User: The target is a MarR family winged helix-turn-helix transcriptional regulator from Bacteroidales.

Target sequence: MDNEMISKMGFMMEQALGSMTSLLAAGFKAQGIDLPHSQYAVLRLLYTCNEPLTQIKIAEILKKDASAIKRTVDILERKGLVERKALNGRTNCVICTDKAFALKDAVTATANETLQMIFCDFTNEELKDFANILNRISESKNG

Starting binder: GLTRKERLFQASDRAFNEADYAYMEGRDELFRGGPTPEAVALFRKYAVYDALASKLERLAKRS

Co-folded model of the target and the binder:
Amino acid sequence: MDNEMISKMGFMMEQALGSMTSLLAAGFKAQGIDLPHSQYAVLRLLYTCNEPLTQIKIAEILKKDASAIKRTVDILERKGLVERKALNGRTNCVICTDKAFALKDAVTATANETLQMIFCDFTNEELKDFANILNRISESKNG
Amino acid sequence: GLTRKERLFQASDRAFNEADYAYMEGRDELFRGGPTPEAVALFRKYAVYDALASKLERLAKRS
């Protein structure tokens, strides 16, 4: 195990993530889509998840404070992009509105264009291995 | 017209958006050149707008 390489990996991951999220936000801005990254992250999750999500679950998935997610959901609700719907007597889930679904194609296309530019030079096998490594990192030390 | 509560929420949302953009720009500059004066200024802008957004949100809730 190369200790110098390991010591740099945290910084490298932060740098790669920062570059990717900045390019995504710039892409939305260039298309006139008012969607700061924190708001995009929540919408992307809601667009792709097949089950109802509570704010607590969204915070868990995104690795964010519950209060930060509540604030983001409040803003999205004021934009008319999400609403809170009763899942049971004490718990609400967050769902996309018709307005959010009308925006989905533009948001998805913009994000896909950005991601294609970032990943276009890698082989499918490299991307598959990278995705597997990322998943393993995300699941490790869950205690 | 907009109520005072609605105006305060809109101002809070704008400030929060500014904070989010400033944070991302600051992070980009930090990765590019380390803690340059530009990076420091962007993180200060983030902190100012984040605090402003929180204050405006609290005022809106009391309205």
């Amino acid at each position: 195990m190369d200790n110098e390489m390991i010591s740099k990996m945290g910084f490298m991951m932060e740098q790669a993530l920062g570059s990717m999220t900045s390019l995504l936000a710039a892409g939305f801005k260039a298309q006139g889509i008012d969607l700061p990254h924190s708001q995009y992250a929540v919408l992307r999750l809601l667009y792709t998840c097949n089950e109802p999500l509570t704010q607590i679950k969204i915070a868990e998935i995104l690795k964010k404070d519950a209060s930060a997610i509540k604030r983001t959901v409040d803003i999205l609700e004021r934009k008319g992009l999400v609403e809170r719907k009763a899942l049971n007597g004490r718990t609400n889930c967050v769902i996309c509105t018709d307005k959010a679904f009308a925006l989905k194609d533009a948001v998805t296309a913009t994000a896909n264009e950005t991601l294609q530019m970032i990943f276009c030079d890698f082989t499918n096998e490299e991307l598959k291995d990278f995705a597997n490594i990322l998943n393993r990192i995300s699941e490790s030390k869950n205690g | 017209g907009l109520t005072r509560k609605e105006r305060l929420f809109q101002a809070s949302d704008r400030a929060f958006n500014e904070a989010d953009y400033a944070y991302m720009e600051g992070r980009d500059e930090l990765f590019r050149g380390g803690p340059t004066p530009e990076a420091v200024a962007l993180f200060r802008k983030y902190a100012v707008y984040d605090a402003l957004a929180s204050k405006l949100e609290r005022l809106a809730k009391r309205s």

Model: All structures and binding effects here are computed and would need experiments to confirm them.

User: The binder's Asp20 rests against target Pro36 and hydrogen-bonds to Ser38. What would you anticipate from aspartate 20 to phenylalanine?

Model: A predicted decline. The mutant cannot be placed reliably, probably because a bulky ring cannot supply those hydrogen bonds.

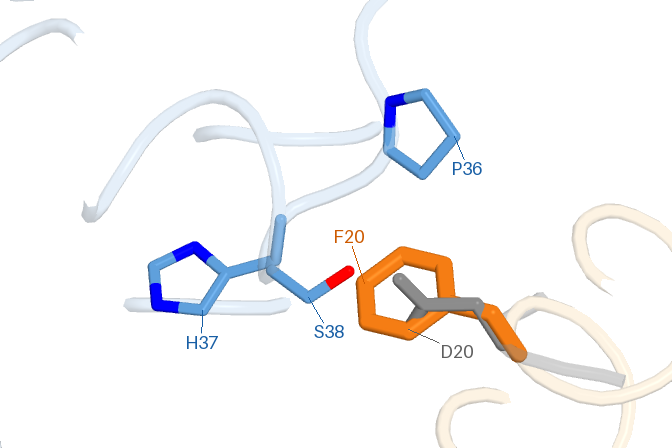
Aspartate 20 to phenylalanine, overlaid on the baseline pose near Pro36 and Ser38, with the old side chain gray, the new orange and target residues blue. These views use one predicted model apiece and draw its polar contacts as dashes; only those that persist from model to model count as bonds in the text.

User: Asp28 hydrogen-bonds to target Ser22. Would aspartate 28 to threonine be a predicted upgrade?

Model: No, more of a wash. Threonine only grazes target Gly18 and Ser22, suggesting that the bond is dispensable. The baseline stays.

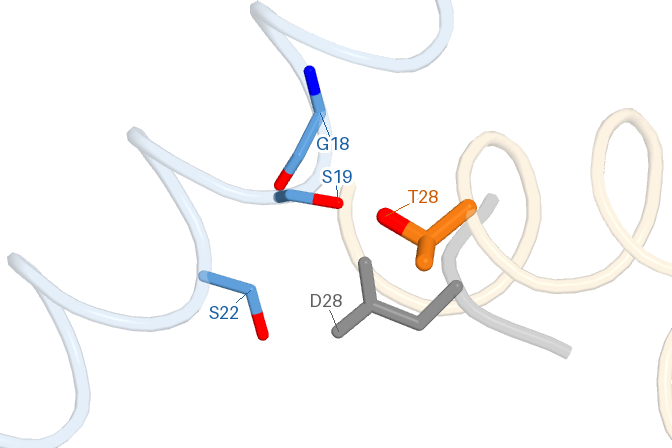
Aspartate 28 to threonine, beside target Gly18 and Ser22.

User: Asn17 contacts target Pro36 and Gln39, Tyr23 has no steady partner, and Phe31 meets target Phe11, Glu14 and Gln15. Gain, loss or neutral for asparagine 17 to aspartate, tyrosine 23 to lysine and phenylalanine 31 to leucine together?

Model: A predicted loss. The binding mode becomes uncertain, and no single mutation can be blamed.

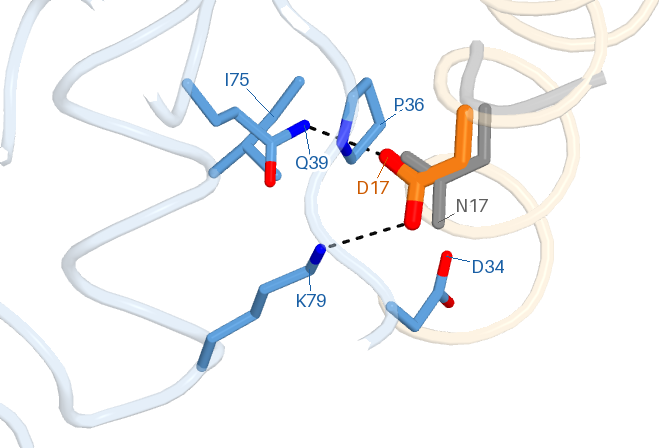
Asparagine 17 to aspartate, near target Pro36, Gln39 and Lys79.

User: Tyr21 leans on target Pro36. Is tyrosine 21 to valine an improvement?

Model: No, a predicted regression, with no dependable pose. Valine is probably too short to cover the proline as an aromatic ring can.

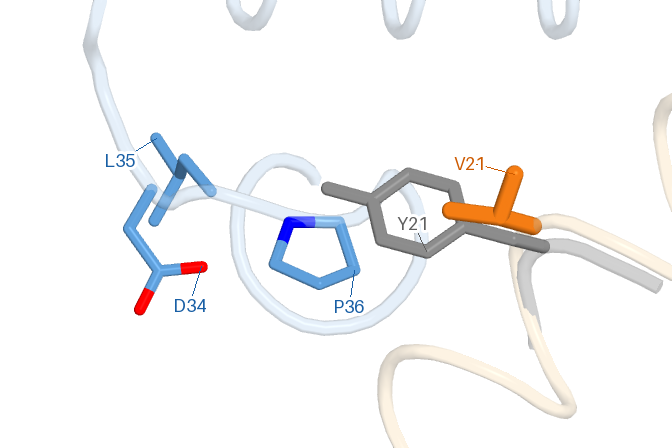
Tyrosine 21 to valine, near target Leu35 and Pro36.

User: Phe16 lies against target Arg71 and Ile75, Arg27 hydrogen-bonds to target Thr21, and Ser54 brushes Arg71. Will phenylalanine 16 to asparagine, arginine 27 to phenylalanine and serine 54 to glutamate strengthen engagement?

Model: No, it is predicted to weaken, and the placement is unreliable. Losing Phe16's nonpolar surface may contribute, but it is not isolated.

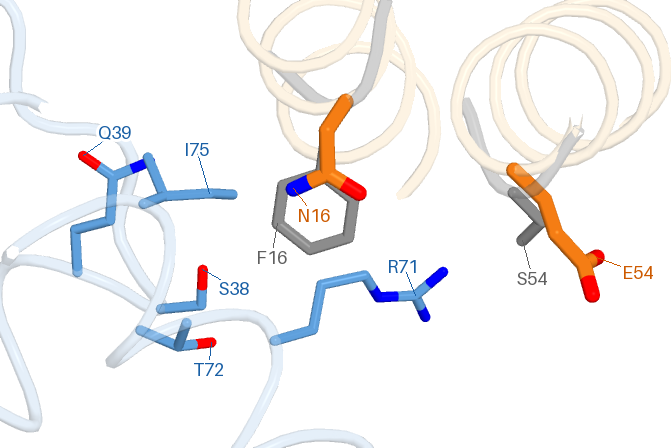
Phenylalanine 16 to asparagine and serine 54 to glutamate, near target Arg71 and Ile75.

User: Asp13 touches target Ile75 and salt-bridges to Arg78, Phe16 covers Arg71 and Ile75, and Met24 meets target Thr21, Ser22, Ala25 and His37. Are aspartate 13 to asparagine, phenylalanine 16 to methionine and methionine 24 to leucine likely to be harmful together?

Model: Yes, predicted harmful, with no clear docking. Neutralizing Arg78's partner could matter, as could either change in shape.

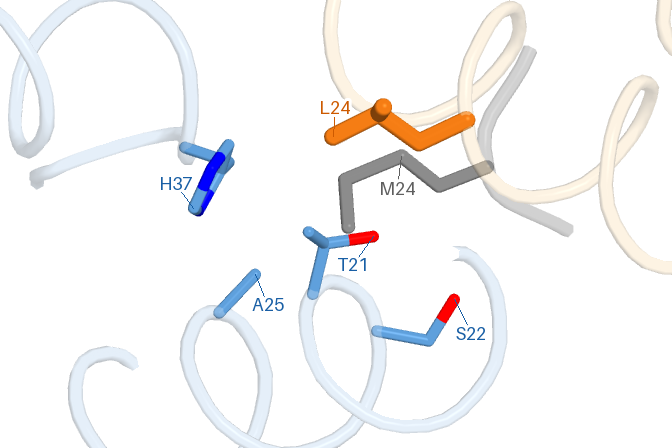
Methionine 24 to leucine, near target Thr21 and His37.

User: Asp20 bonds to target Ser38, Tyr21 touches Pro36, and Phe31 meets Phe11, Glu14 and Gln15. What would you expect from aspartate 20 to asparagine, tyrosine 21 to glutamate and phenylalanine 31 to isoleucine?

Model: A computed decline, without a trustworthy pose. Removing Tyr21's ring hurt before and might suffice here, though the three effects cannot be separated.

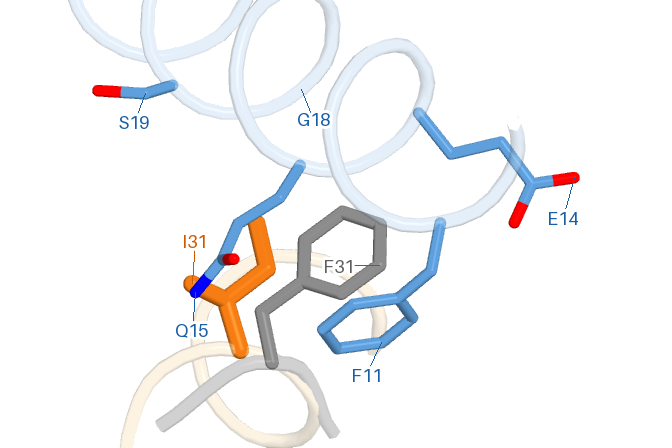
Phenylalanine 31 to isoleucine, overlaid on the baseline pose near target Phe11, Glu14 and Gln15.

User: Would phenylalanine 31 to arginine alone, at that same target patch, be an upgrade?

Model: No, a predicted downgrade, leaving the complex ill-defined. Even with target Glu14 nearby, a charged side chain apparently cannot replace the nonpolar contact.

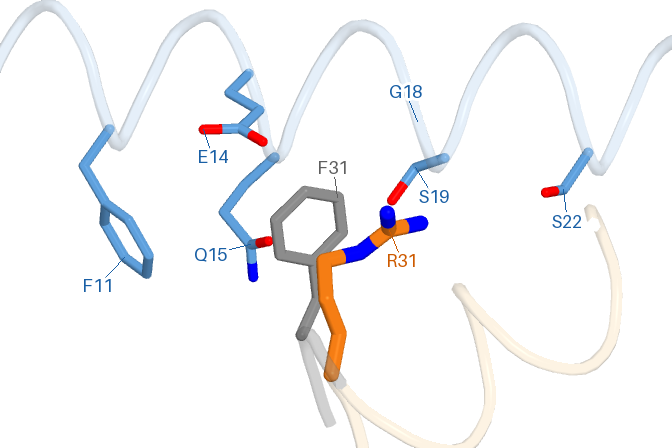
Phenylalanine 31 to arginine, near target Phe11, Glu14 and Gln15.

User: Back to Asp20, beside target Pro36 and Ser38. Is aspartate 20 to histidine a gain, a loss or neutral?

Model: A predicted loss, again with uncertain placement. Histidine can hydrogen-bond, so the site probably also needs aspartate's small size or charge.

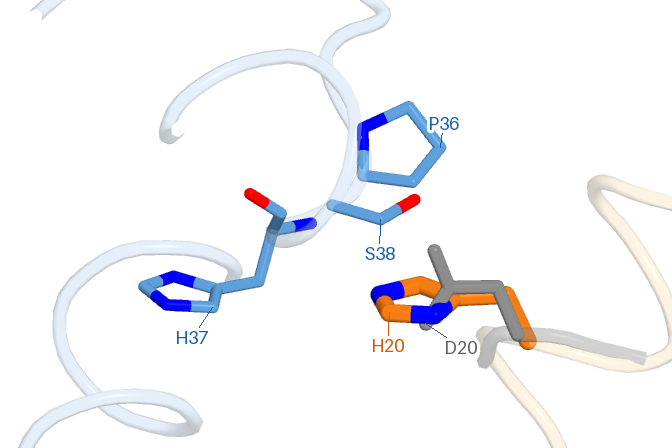
Aspartate 20 to histidine, near target Pro36, His37 and Ser38.

User: Asn17 contacts target Pro36 and Gln39, Phe31 meets the Phe11 patch, and Glu25 and Gly33 lack steady partners. Do asparagine 17 to aspartate, glutamate 25 to aspartate, phenylalanine 31 to leucine and glycine 33 to lysine improve binding?

Model: Yes, a predicted improvement, and all four enter the baseline. Asp17 keeps its contacts and salt-bridges to target Lys79, despite the like charge of target Asp34 nearby. Leu31 retains the patch and adds a backbone hydrogen bond to Gln15. Asp25 skims target Ser22, Lys33 stays free, and Tyr21 gains hydrogen bonds to target Asp34 and the Leu35 backbone.

The mutations at 17 and 31 fared worse alongside tyrosine 23 to lysine, so their company evidently matters and none gets sole credit.

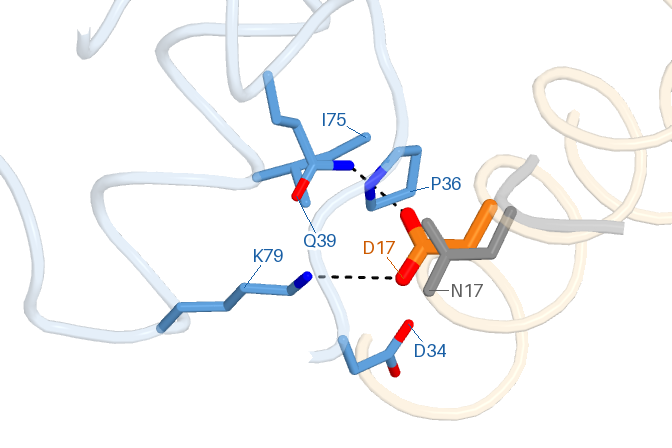
Asparagine 17 to aspartate, near target Asp34, Gln39 and Lys79.

User: Ser54 now has no steady contact. Will serine 54 to lysine make the binder engage more strongly?

Model: Yes, more strongly in the prediction, and it is carried forward. Lysine only brushes the like-charged target Arg71, so the contacts do not explain the gain.

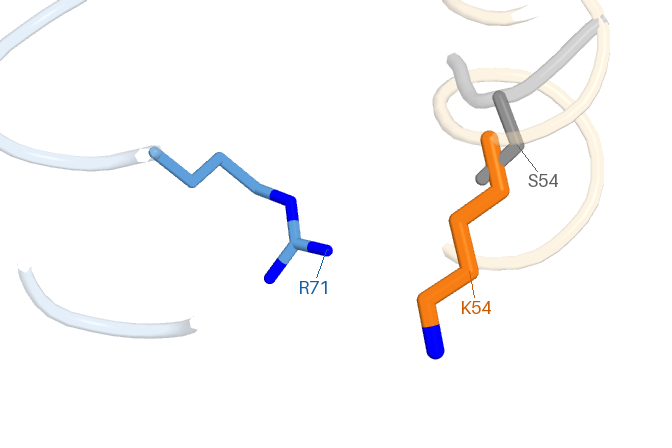
Serine 54 to lysine, near target Arg71.

User: Met24 sits against target Thr21 and His37. Is methionine 24 to tyrosine likely to be harmful?

Model: No, it brings a large predicted benefit and joins the baseline. Tyrosine keeps both contacts and hydrogen-bonds to target Lys64. Binder Asp20 also gains a bond to the His37 backbone, and Asp28 settles against target Gly18. The ring probably fills the site while extending a hydroxyl to the lysine.

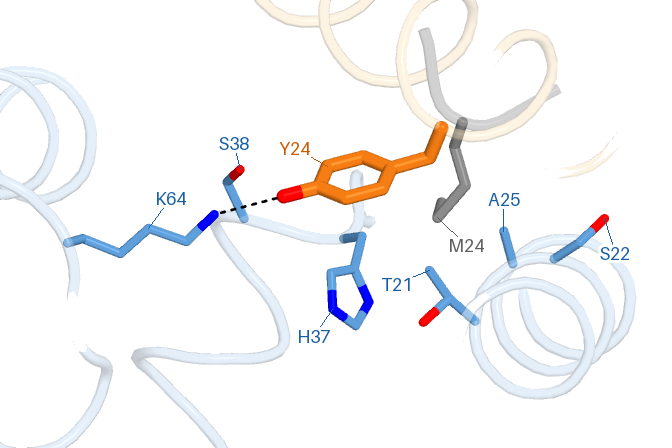
Methionine 24 to tyrosine, near target Thr21, His37 and Lys64.

User: Asp28 touches target Gly18 and bonds to Ser22, while Gly1 and Phe43 lack steady contacts. What would you anticipate from glycine 1 to methionine, aspartate 28 to asparagine and phenylalanine 43 to leucine?

Model: A predicted improvement, and all three are kept. Asn28 holds Gly18 and Ser22 and adds a hydrogen bond to the target's Ser19 backbone. Met1 and Leu43 remain off the interface. The new bond may help, but its effect is not isolated.

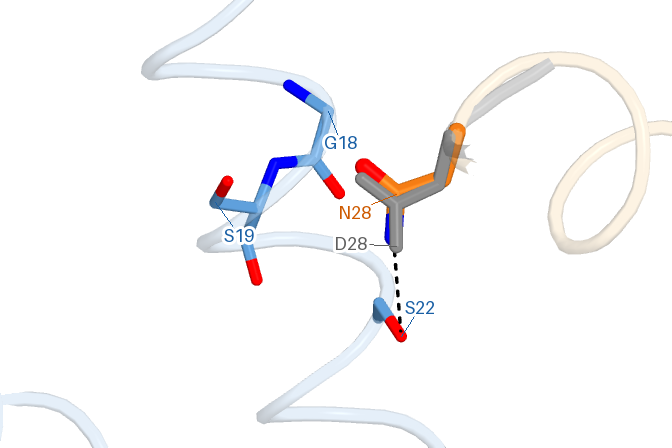
Aspartate 28 to asparagine, beside target Gly18, Ser19 and Ser22.

User: Phe16 still covers target Arg71 and Ile75. Would phenylalanine 16 to glutamine be an upgrade?

Model: No, a computed downgrade. Glutamine touches only Ile75, binder Glu57 loses its salt bridge to Arg71, and Tyr24 loses its bond to Lys64. The phenyl ring may fit in a way that holds the arginine in place.

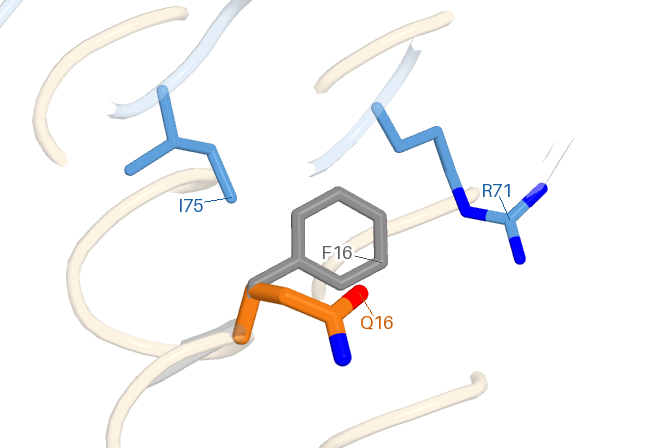
Phenylalanine 16 to glutamine, near target Arg71 and Ile75.

User: Tyr24 bonds to target Lys64, Asn28 bonds to Ser19 and Ser22, Leu31 occupies the Phe11 patch, and Lys33 is free. Gain, loss or neutral for tyrosine 24 to glutamate, asparagine 28 to aspartate, leucine 31 to phenylalanine and lysine 33 to glycine?

Model: A large predicted loss. Glu24 touches target His37 and bonds to Thr21 but misses Lys64, and Asp20 loses its His37 bond. Asp28 keeps the Ser19 bond while binder Asp25 takes over the one to Ser22. Phe31 matches leucine's contacts, and Gly33 makes none. Losing the tyrosine is the likeliest cause, given its earlier effect alone.

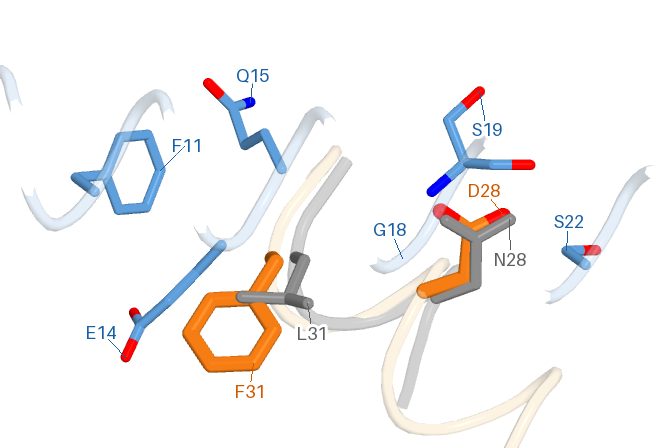
Leucine 31 to phenylalanine and asparagine 28 to aspartate, near target Phe11, Gln15 and Ser22.

User: Phe16 meets target Arg71 and Ile75, Arg27 now salt-bridges to target Glu14, and Leu31 touches Phe11, Glu14 and Gln15. Do phenylalanine 16 to tryptophan, arginine 27 to asparagine and leucine 31 to phenylalanine improve binding?

Model: No, a predicted regression. Trp16 keeps both neighbours, but Asn27 loses Glu14, Phe31 misses Phe11, and Glu57's bridge to Arg71 disappears. Any of these could contribute.

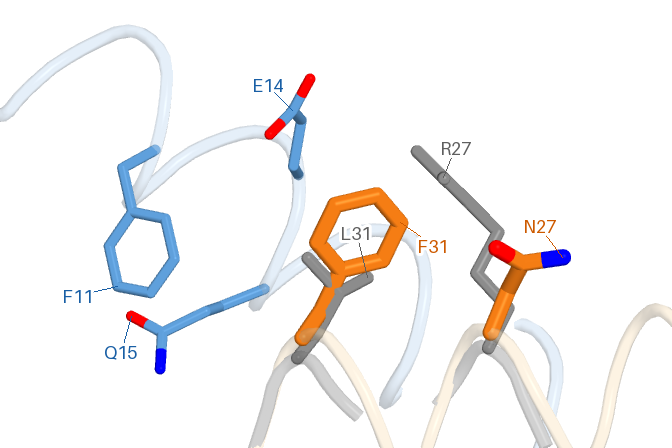
Leucine 31 to phenylalanine and arginine 27 to asparagine, near target Phe11, Glu14 and Gln15.

User: At that same patch, will leucine 31 to arginine engage the target more strongly?

Model: No, less strongly in the model. Only the backbone bond to Gln15 survives, again suggesting a need for a nonpolar side chain.

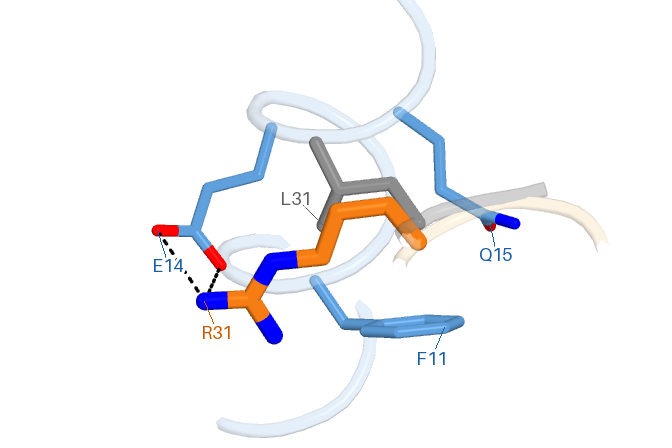
Leucine 31 to arginine, near target Phe11, Glu14 and Gln15.

User: Phe9 rests on target Arg78, Asp13 salt-bridges to it, and Phe16 covers Arg71 and Ile75. Are phenylalanine 9 to tryptophan, aspartate 13 to lysine and phenylalanine 16 to glutamate likely to be harmful?

Model: Yes, very harmful by prediction, with no credible pose. Lys13 may repel Arg78 and Glu16 gives up the ring, though neither effect is isolated.

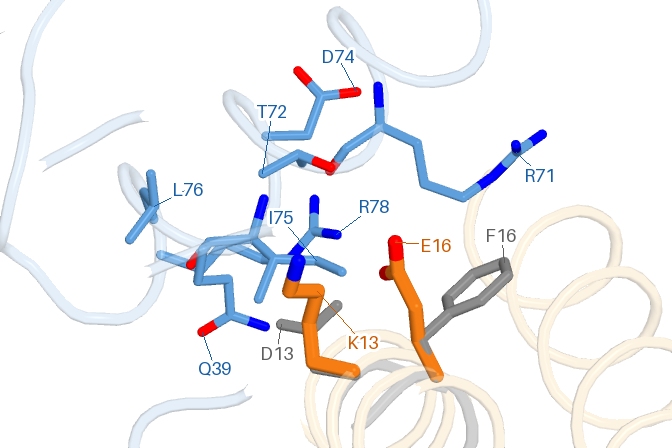
Aspartate 13 to lysine and phenylalanine 16 to glutamate, overlaid on the baseline pose near target Arg71, Ile75 and Arg78.

User: Which design is best overall, and what does this target want?

Model: The baseline reached by adding Met1, Asn28 and Leu43 is predicted to bind far better than the start, with a confidently modelled interface.

Final binder: MLTRKERLFQASDRAFDEADYAYYDGRNELLRKGPTPEAVALLRKYAVYDALAKKLERLAKRS

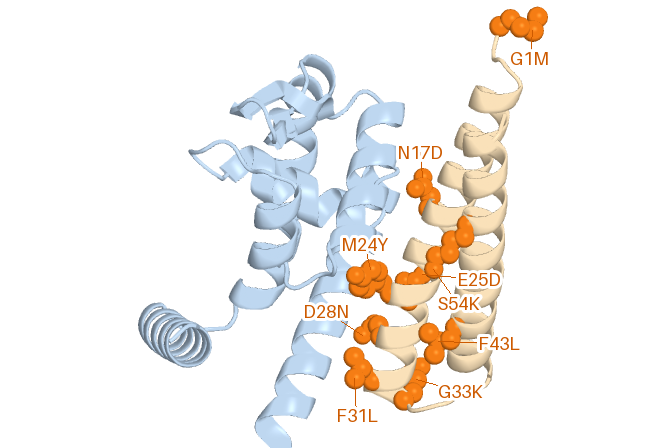
The final complex, with the target pale blue, the binder pale orange and side chains that differ from the start as orange spheres.

The predictions favor an interface carried mainly by the binder's first helix. The clearest gain is Tyr24, lying against target Thr21 and His37 and reaching Lys64. They also favor compact Asp20 at target Ser38, aromatic Tyr21 over Pro36, Phe16 against Arg71 and Ile75, and nonpolar Leu31 at Phe11.

With less direct evidence, they favor binder Asp13, Asp17, Arg27 and Glu57 opposite target Arg78, Lys79, Glu14 and Arg71, respectively, and a small polar residue such as asparagine at 28. Lys54 helps for reasons the contacts leave unclear.

They argue against rings at binder position 20, arginine at 31, polar replacements for Phe16, and giving up the tyrosine at 21 or 24.